# Side-chain replacements in a nanobody against a DUF1203 protein

The target was a DUF1203 domain-containing protein from Actinomycetes, or possibly one domain of it.

Target sequence: MDVRAVPAEVLAGLRRADDAGRARAAETTEAGGHPLRCCLTRARPGDRIVLLSYAPLLRWAAETGCDPGPYLETGPVFVHAEPCAGHPGGWPAGFHGGHRVLRAYSADGRILGGRIGEPEELPLIAAELLADPANAVLHVRAVEYGCFLHEVRRA

Starting nanobody, numbered sequentially along the chain: EVQLQASGGGLVQAGGSLRLSCAASGSDFTLAVGAWYRQSPGKERELVAKSALDVTKYADSVKGRFTISNDAAKNTVDLQMNSLKPEDTAVYYCNAEVYLDRGRYTEKVDVWGQGTQVTVSS

Backbone model:
């Protein structure tokens, strides 16, 4: 499986103007703890971070030529304010602090369903979902707030 | 339709090894998820091992001793059982989730093989 953070080249564009067309101001976090989608780590106290509007299916559409239509979602993601090392691959240790939904999408960007799991269950649930050829990409999302965290794809 | 054929069971002494094989046959299917279950007398059927893509899950009682392997090219789900113990004595069942190509859609089907007896003597 291919567990993906938001790519550095996409982030460079988002830092100039996010998916709502806004330039967002960076801030220094005092407490840390924010889930950072650039590297799939938790912010440390003193990190410079920014909250961006992000639509993951825009990138899927650019890659595949599909039109997600009304399934196109935009929502908040925290990232480092400056470029970082990114995510080296694999399930991010310590990033998922609670249960998540794995939402499945078709190649055309249509929602096909989803499953909820605890952090230790997520790799198997993702593999089971991606074993279905109808599921082209998964979005891992927070449950209570629904925010996008990262993609999972077949390798 | 898809059928599963299990083989490789038998009698073995404690500390020994067995390899169970499960072959899927049929037309126009994709083997997606493979699993082995077992049932001892007086107990409910329990998951032994499951494999989907590059992810495996094992029952705690068999971790480090059993290895599940899924070969999509051969449509097989095998269970290598090492360091066998008398408590591993059970009827073993293979299970698969397969996707059938129905033209306009895929159909998920859950298929079970016949049981194969594994007996581990002390």
């Amino acid at each position: 499986m291919d567990v993906r953070a938001v790519p550095a080249e996409v982030l460079a564009g988002l830092r100039r103007a996010d998916d709502a067309g806004r330039a967002r101001a960076a801030e220094t976090t005092e407490a840390g703890g924010h889930p950072l989608r650039c590297c799939l780590t938790r912010a440390r106290p003193g990190d410079r971070i920014v909250l961006l509007s992000y639509a993951p299916l825009l990138r899927w559409a650019a890659e595949t030529g599909c039109d997600p239509g009304p399934y196109l979602e935009t929502g908040p993601v925290f990232v480092h304010a400056e470029p970082c090392a990114g995510h080296p691959g694999g399930w991010p240790a310590g990033f998922h602090g609670g249960h998540r939904v794995l939402r499945a999408y078709s190649a055309d960007g249509r929602i096909l369903g989803g499953r909820i799991g605890e952090p230790e269950e997520l790799p198997l649930i993702a593999a089971e979902l991606l074993a279905d050829p109808a599921n082209a990409v998964l979005h891992v999302r927070a449950v209570e707030y629904g925010c996008f965290l990262h993609e999972v794809r077949r390798a | 339709e898809v059928q599963l054929q299990a083989s490789g069971g038998g009698l073995v002494q404690a500390g020994g090894s067995l390899r169970l094989s499960c072959a899927a046959s049929g037309s126009d299917f994709t083997l997606a998820v493979g699993a082995w279950y077992r049932q001892s007398p007086g107990k409910e059927r329990e998951l032994v091992a499951k494999s989907a893509l590059d992810v495996t899950k094992y029952a705690d009682s068999v971790k480090g001793r059993f290895t599940i392997s899924n070969d999509a090219a051969k449509n097989t789900v095998d269970l290598q059982m090492n360091s066998l113990k008398p408590e591993d004595t059970a009827v073993y069942y293979c299970n698969a989730e397969v996707y059938l190509d129905r033209g306009r859609y895929t159909e998920k089907v859950d298929v079970w093989g016949q049981g194969t007896q594994v007996t581990v003597s002390s």

Nothing here was measured: the structures and the binding outcomes are all computed predictions.

1. The first variant changed the nanobody's Leu53 to Pro in CDR2 and Tyr99 to Phe in CDR3, and was predicted to diminish binding greatly. Leu53 had rested against the target's Ala127, Leu130 and Ala131, a nonpolar patch of helix well suited to leucine, while Tyr99 had lain against Asp132 and Pro133 in the following loop. The variant could not be placed reliably on the target. Proline shortens the side chain and constrains the backbone, and phenylalanine lacks tyrosine's hydroxyl, so either could have contributed. The starting nanobody remained the working design.

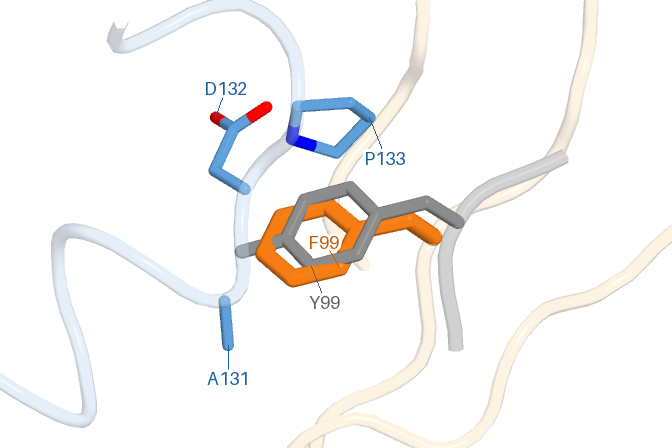
Tyr99 to Phe near the target's Ala131, Asp132 and Pro133, with the old side chain in gray, the new one in orange and target residues in blue. In every panel, a dashed line is a polar contact in that particular model; the description keeps to bonds found in a majority of the models.

2. Three CDR2 replacements came together: Leu53 to Met, Asp54 to Ser and Val55 to Leu. Predicted binding fell sharply, and the variant was dropped. Besides Leu53's nonpolar contacts, this stretch had supplied a hydrogen bond from Asp54 to the backbone of the target's Met1, and Val55 had nestled against the target's Pro123, Leu124 and Ala127. No dependable complex emerged. Positions 53 and 55 stayed hydrophobic, so a change of shape or the loss of the aspartate may have been the problem.

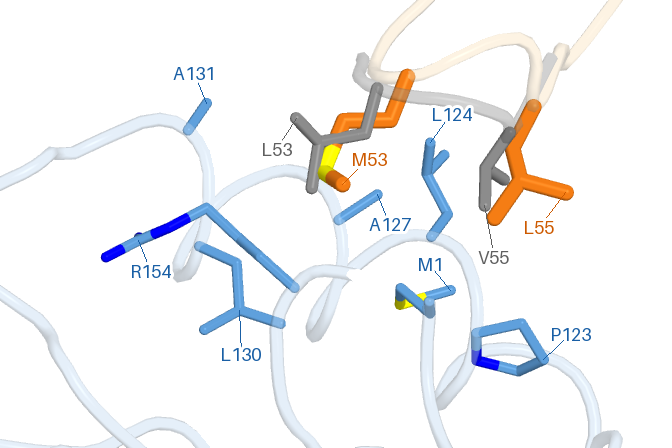
Leu53 to Met and Val55 to Leu, with target residues including Pro123, Leu124, Ala127, Leu130 and Ala131.

3. Changing Thr56 to Ser in CDR2 and Glu97 to Val in CDR3 was predicted to boost binding. Neither position touched the target consistently before or after, so the contacts did not explain the gain. Removing a negative charge might have helped near the target's acidic Glu128 and Asp132, or the loops might have been better supported. Both replacements entered the working design.

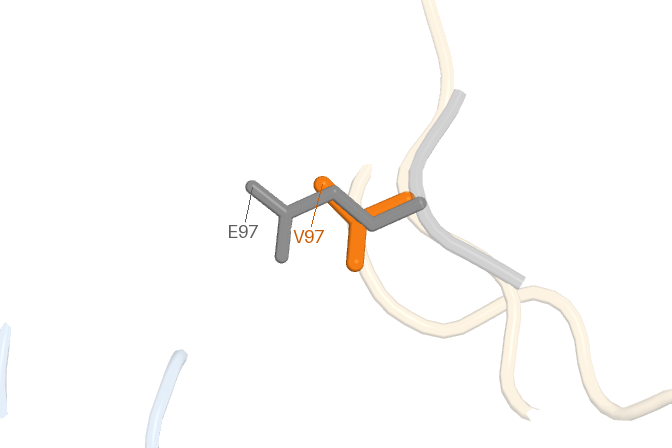
Glu97 to Val, with no target residue close enough to be drawn.

4. On its own, Lys50 to His in CDR2 was predicted to diminish binding severely. The lysine had formed a salt bridge with the target's Glu128, and with histidine the model found no trustworthy binding arrangement. Histidine is shorter and mostly uncharged at neutral pH, so it probably could not reproduce that pairing. Lys50 was retained.

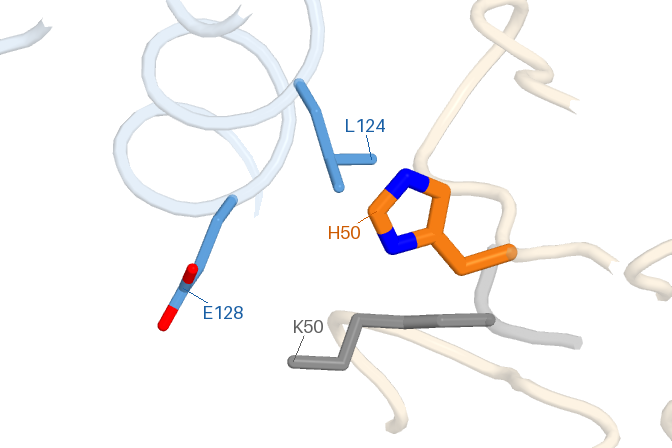
Lys50 to His beside the target's Leu124 and Glu128.

5. Another single CDR2 replacement, Ala52 to Leu, brought a large drop in predicted binding. Alanine's methyl group had sat against Ala127 and Glu128 on the target helix, whereas the leucine variant had no well-defined position on the target. The likely reason was space: where a methyl group already meets the surface, three more carbons can push the partners apart. The working design kept Ala52.

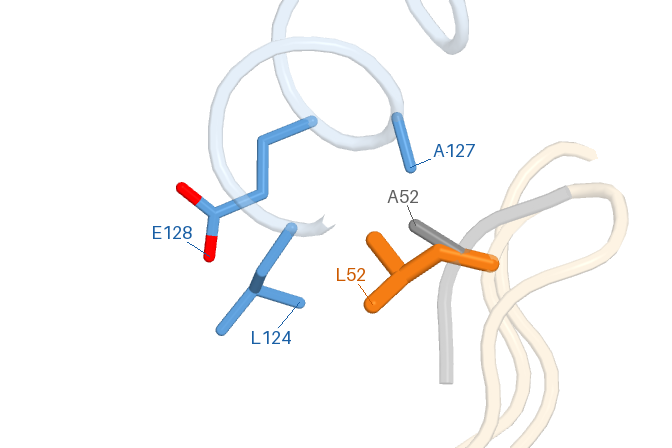
Ala52 to Leu next to the target's Leu124, Ala127 and Glu128.

6. Leu53 to His, paired with Tyr99 to Arg, was predicted to diminish binding substantially. The modelled complex was too uncertain to reveal new contacts. Histidine offered a polar ring to the nonpolar patch at the target's Ala127, Leu130 and Ala131. Arginine might in principle have paired with the target's Asp132, but it gave up the aromatic ring that had lain against Pro133. Neither replacement was kept.

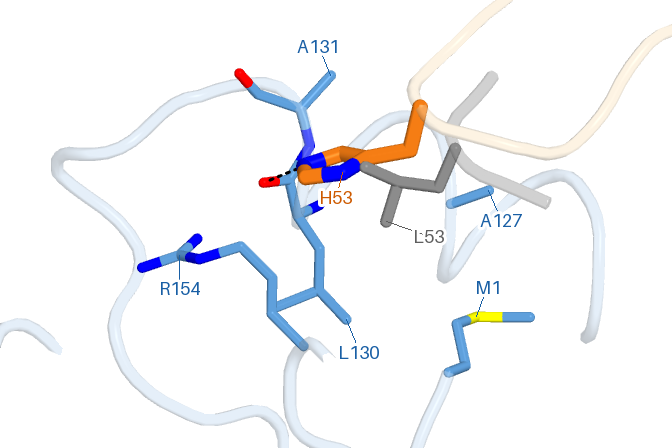
Leu53 to His among the target's Met1, Ala127, Leu130, Ala131 and Arg154.

7. This variant combined Ala32 to Ser in CDR1, Lys50 to Asn and Tyr99 to Glu. It was predicted to diminish binding by a wide margin and was set aside. Ala32 had contacted the target's Ala131, Lys50 had paired with Glu128, and Tyr99 had covered Asp132 and Pro133. With no credible docked structure, the cause could only be inferred. Asparagine cannot form a salt bridge, and glutamate would bring a negative charge toward the target's Asp132; the serine's share was unknown.

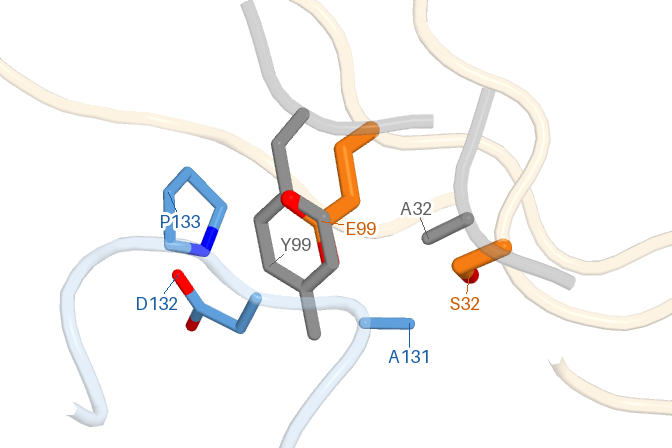
Tyr99 to Glu and Ala32 to Ser, with the target's Ala131, Asp132 and Pro133.

8. With Lys57 to Ser in CDR2 and Thr106 to Ile in CDR3, the prediction was a boost in binding. Lys57 had leaned on the target's Leu124, which the shorter serine only grazed. Thr106 had brushed the target's Asp132 and Pro133, and isoleucine brushed Pro133 alone. The gain therefore did not come with any obvious extra contact. Taking a charge away from a leucine, or offering a proline a nonpolar neighbor, might have helped. Both replacements were carried forward.

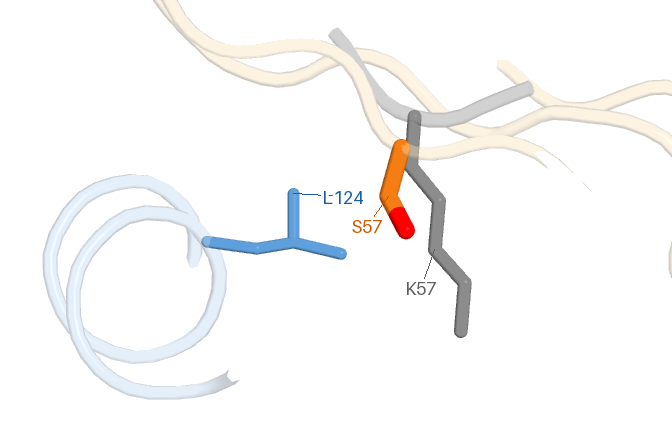
Lys57 to Ser beside the target's Leu124.

9. Leu53 to Thr together with Tyr99 to Arg was predicted to diminish binding heavily. In the working design, Tyr99 now reached the target's Ala131 as well as Asp132 and Pro133, and Leu53 still covered Ala127, Leu130 and Ala131. The variant's placement was unreliable. Threonine is smaller and more polar than leucine and probably covered that patch poorly, but because arginine was again present, the two effects could not be separated. The working design stood.

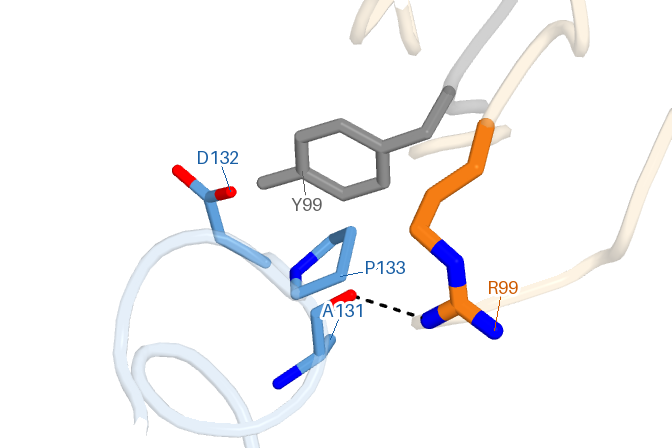
Tyr99 to Arg near the target's Ala131, Asp132 and Pro133.

10. A steep loss of predicted binding followed Ala52 to Asp and Val55 to Met, both in CDR2. Ala52 had fitted against the target's Ala127 and Glu128, and Val55 against Met1, Pro123, Leu124 and Ala127. The model did not settle on a complex. Aspartate, like leucine earlier, is larger than alanine, and it could also have been repelled by Glu128. The longer methionine may have added crowding. Both were discarded.

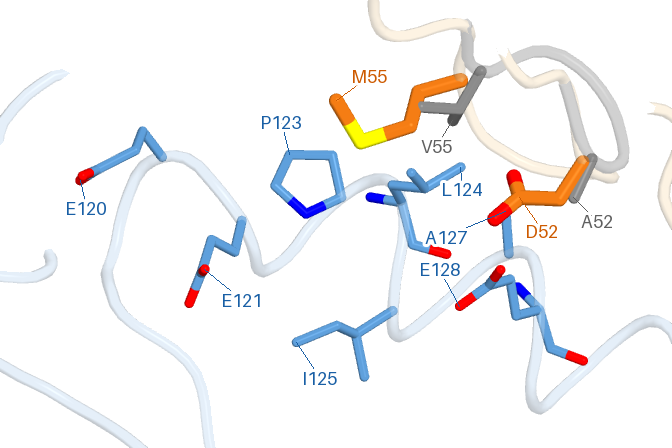
Val55 to Met and Ala52 to Asp, laid onto the earlier design's pose, with target residues including Pro123, Leu124, Ala127 and Glu128.

11. The lone replacement Ala32 to Gly in CDR1 was predicted to boost binding. Alanine had by then only skimmed the target's Ala131, and glycine did the same, leaving the gain unexplained by contacts. Losing the methyl group may have eased the approach to the helix, or glycine's backbone freedom may have let CDR1 settle differently. Gly32 joined the working design.

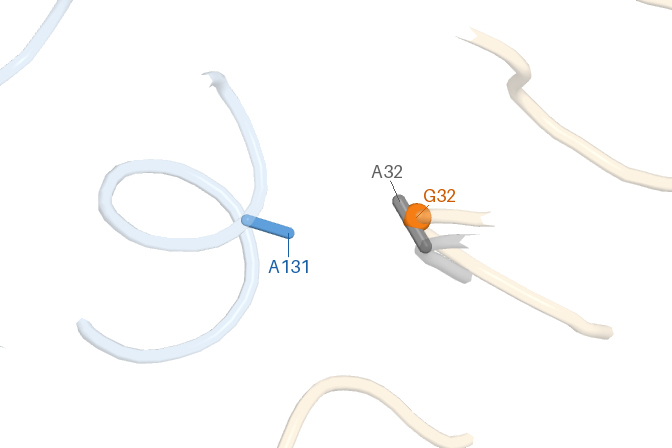
Ala32 to Gly next to the target's Ala131.

12. Lys50 to Asn and Leu53 to Lys, made together, were predicted to diminish binding drastically. Lys50 had both lain along the target's Leu124 and paired with Glu128, while Leu53 had contacted Ala127 and Leu130. No convincing binding geometry was found. The loop kept its net charge, but the lysine had moved from an acidic partner to a nonpolar patch, which suggested that where a charge sits matters. The variant was not adopted.

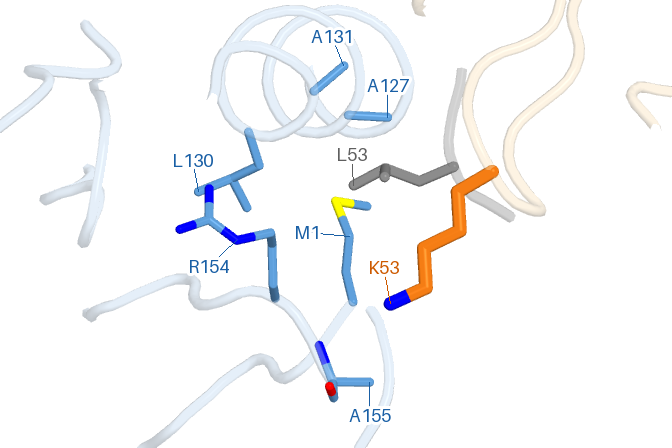
Leu53 to Lys, laid onto the earlier design's pose, with target residues including Met1, Ala127, Leu130, Ala131 and Arg154.

13. Asp28 to Asn in CDR1 left predicted binding essentially unchanged. Neither side chain held a lasting contact with the target, consistent with a position where charge mattered little. Elsewhere, the nanobody's Lys50 lost its contact with the target's Leu124, at no evident net cost. The working design stayed as it was.

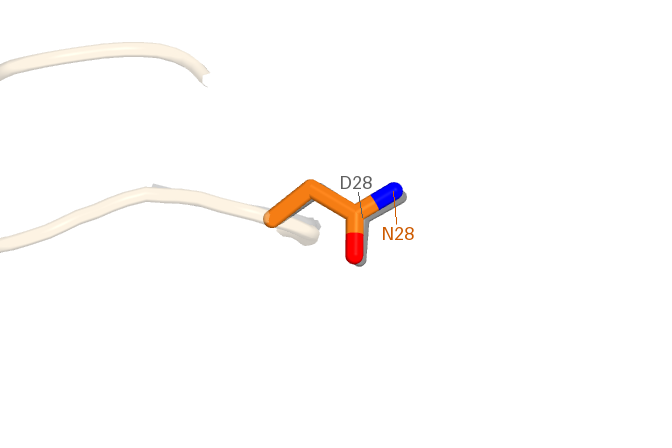
Asp28 to Asn, with no target residue near enough to appear.

14. Asp28 to Asn returned alongside Ser57 to Val in CDR2 and Val109 to Ala in CDR3, and the combination was predicted to boost binding. Positions 28 and 109 had no persistent target contact in either form. Ser57 had by now come to rest on the target's Leu124, and valine kept that contact with a nonpolar side chain, a natural match for leucine. Since Asn28 alone had made little difference, the gain plausibly involved Val57 or Ala109, though neither was tested separately. All three passed into the working design.

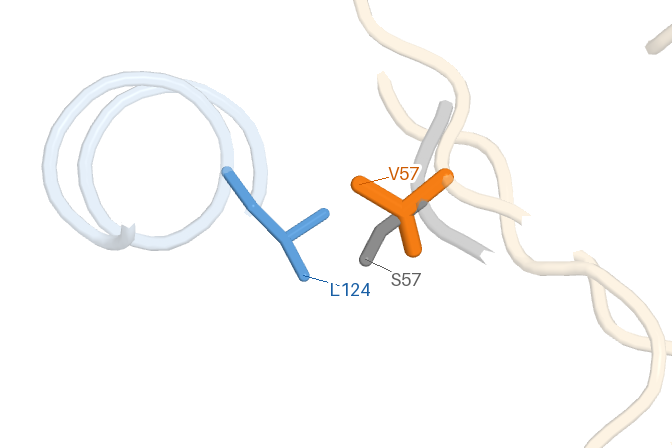
Ser57 to Val against the target's Leu124.

15. Asp54 to Val in CDR2 with Tyr99 to His in CDR3 was predicted to diminish binding greatly. Aspartate had hydrogen-bonded to the backbone of the target's Met1, but valine, whose side chain cannot form such a bond, made only glancing contact there. Histidine still lay against the target's Asp132 and Pro133 but lost tyrosine's contact with Ala131. Either loss could have mattered, and both original residues were kept.

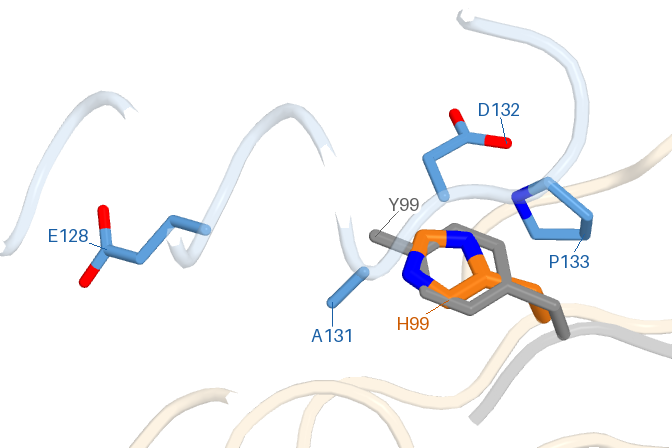
Tyr99 to His with the target's Glu128, Ala131, Asp132 and Pro133.

16. For Val33 to Tyr in CDR1 and Ala52 to Lys in CDR2, predicted binding dropped a long way. Val33 had touched the target's Glu128, and Ala52 both Ala127 and Glu128. The variant's position on the target was left unresolved. Although lysine's charge complements glutamate, both replacements added considerable bulk close to the helix, and crowding would fit the earlier results at position 52. Neither was retained.

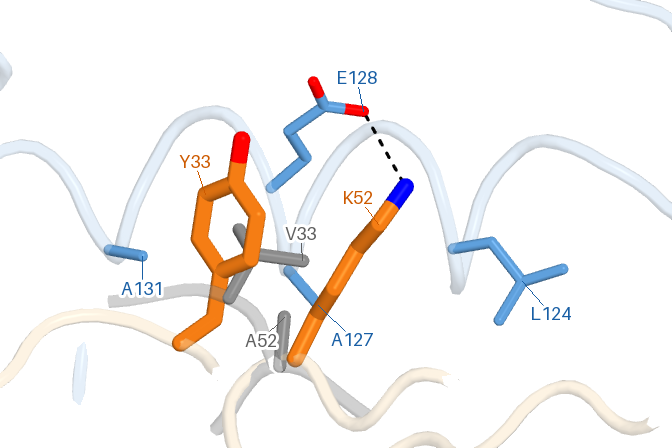
Ala52 to Lys and Val33 to Tyr, with the target's Leu124, Ala127, Glu128 and Ala131.

The best design overall was variant 14, which had a confidently modelled interface and was predicted to bind far better than the starting nanobody. It carried Asp28 to Asn, Ala32 to Gly, Thr56 to Ser, Lys57 to Val, Glu97 to Val, Thr106 to Ile and Val109 to Ala.

Final sequence: EVQLQASGGGLVQAGGSLRLSCAASGSNFTLGVGAWYRQSPGKERELVAKSALDVSVYADSVKGRFTISNDAAKNTVDLQMNSLKPEDTAVYYCNAVVYLDRGRYIEKADVWGQGTQVTVSS

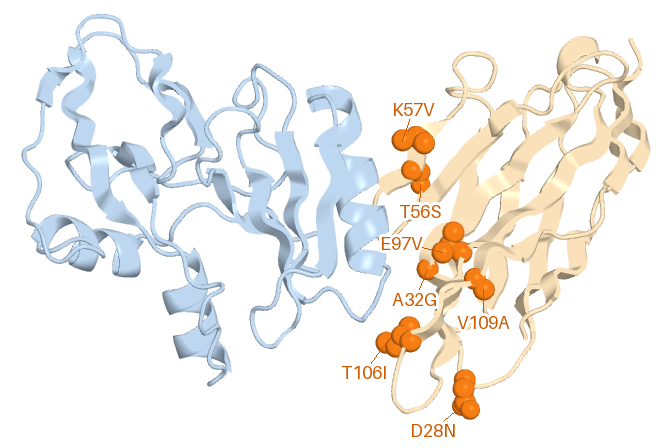
The whole final complex, with the target in pale blue, the nanobody in pale orange and side chains that differ from the start as orange spheres.

Against this target, the predictions favored a close fit to the helical surface from Pro123 to Ala131, carried mainly by the nanobody's CDR2. The clearest preferences were a long, positive Lys50 to pair with the target's Glu128 and a tiny Ala52 against Ala127 and Glu128. The interface also relied on nonpolar Leu53 against the target's Met1, Ala127 and Leu130, Asp54 bonding to the Met1 backbone, compact Val55 against Pro123, Leu124 and Ala127, Val33 against Glu128, and aromatic Tyr99 across Ala131 to Pro133. Those five were only ever replaced in combinations, so their individual importance was less certain.

The predicted gains came around this core. Glycine was favored at the nanobody's position 32, and the improving combinations left nonpolar Val57 on the target's Leu124 and Ile106 on Pro133, along with changes outside the contact surface. The predictions argued against removing the charge at position 50, adding bulk at 52, and, more tentatively, putting polar or charged residues at 53, enlarging 33 or 55, or giving up Asp54 or Tyr99.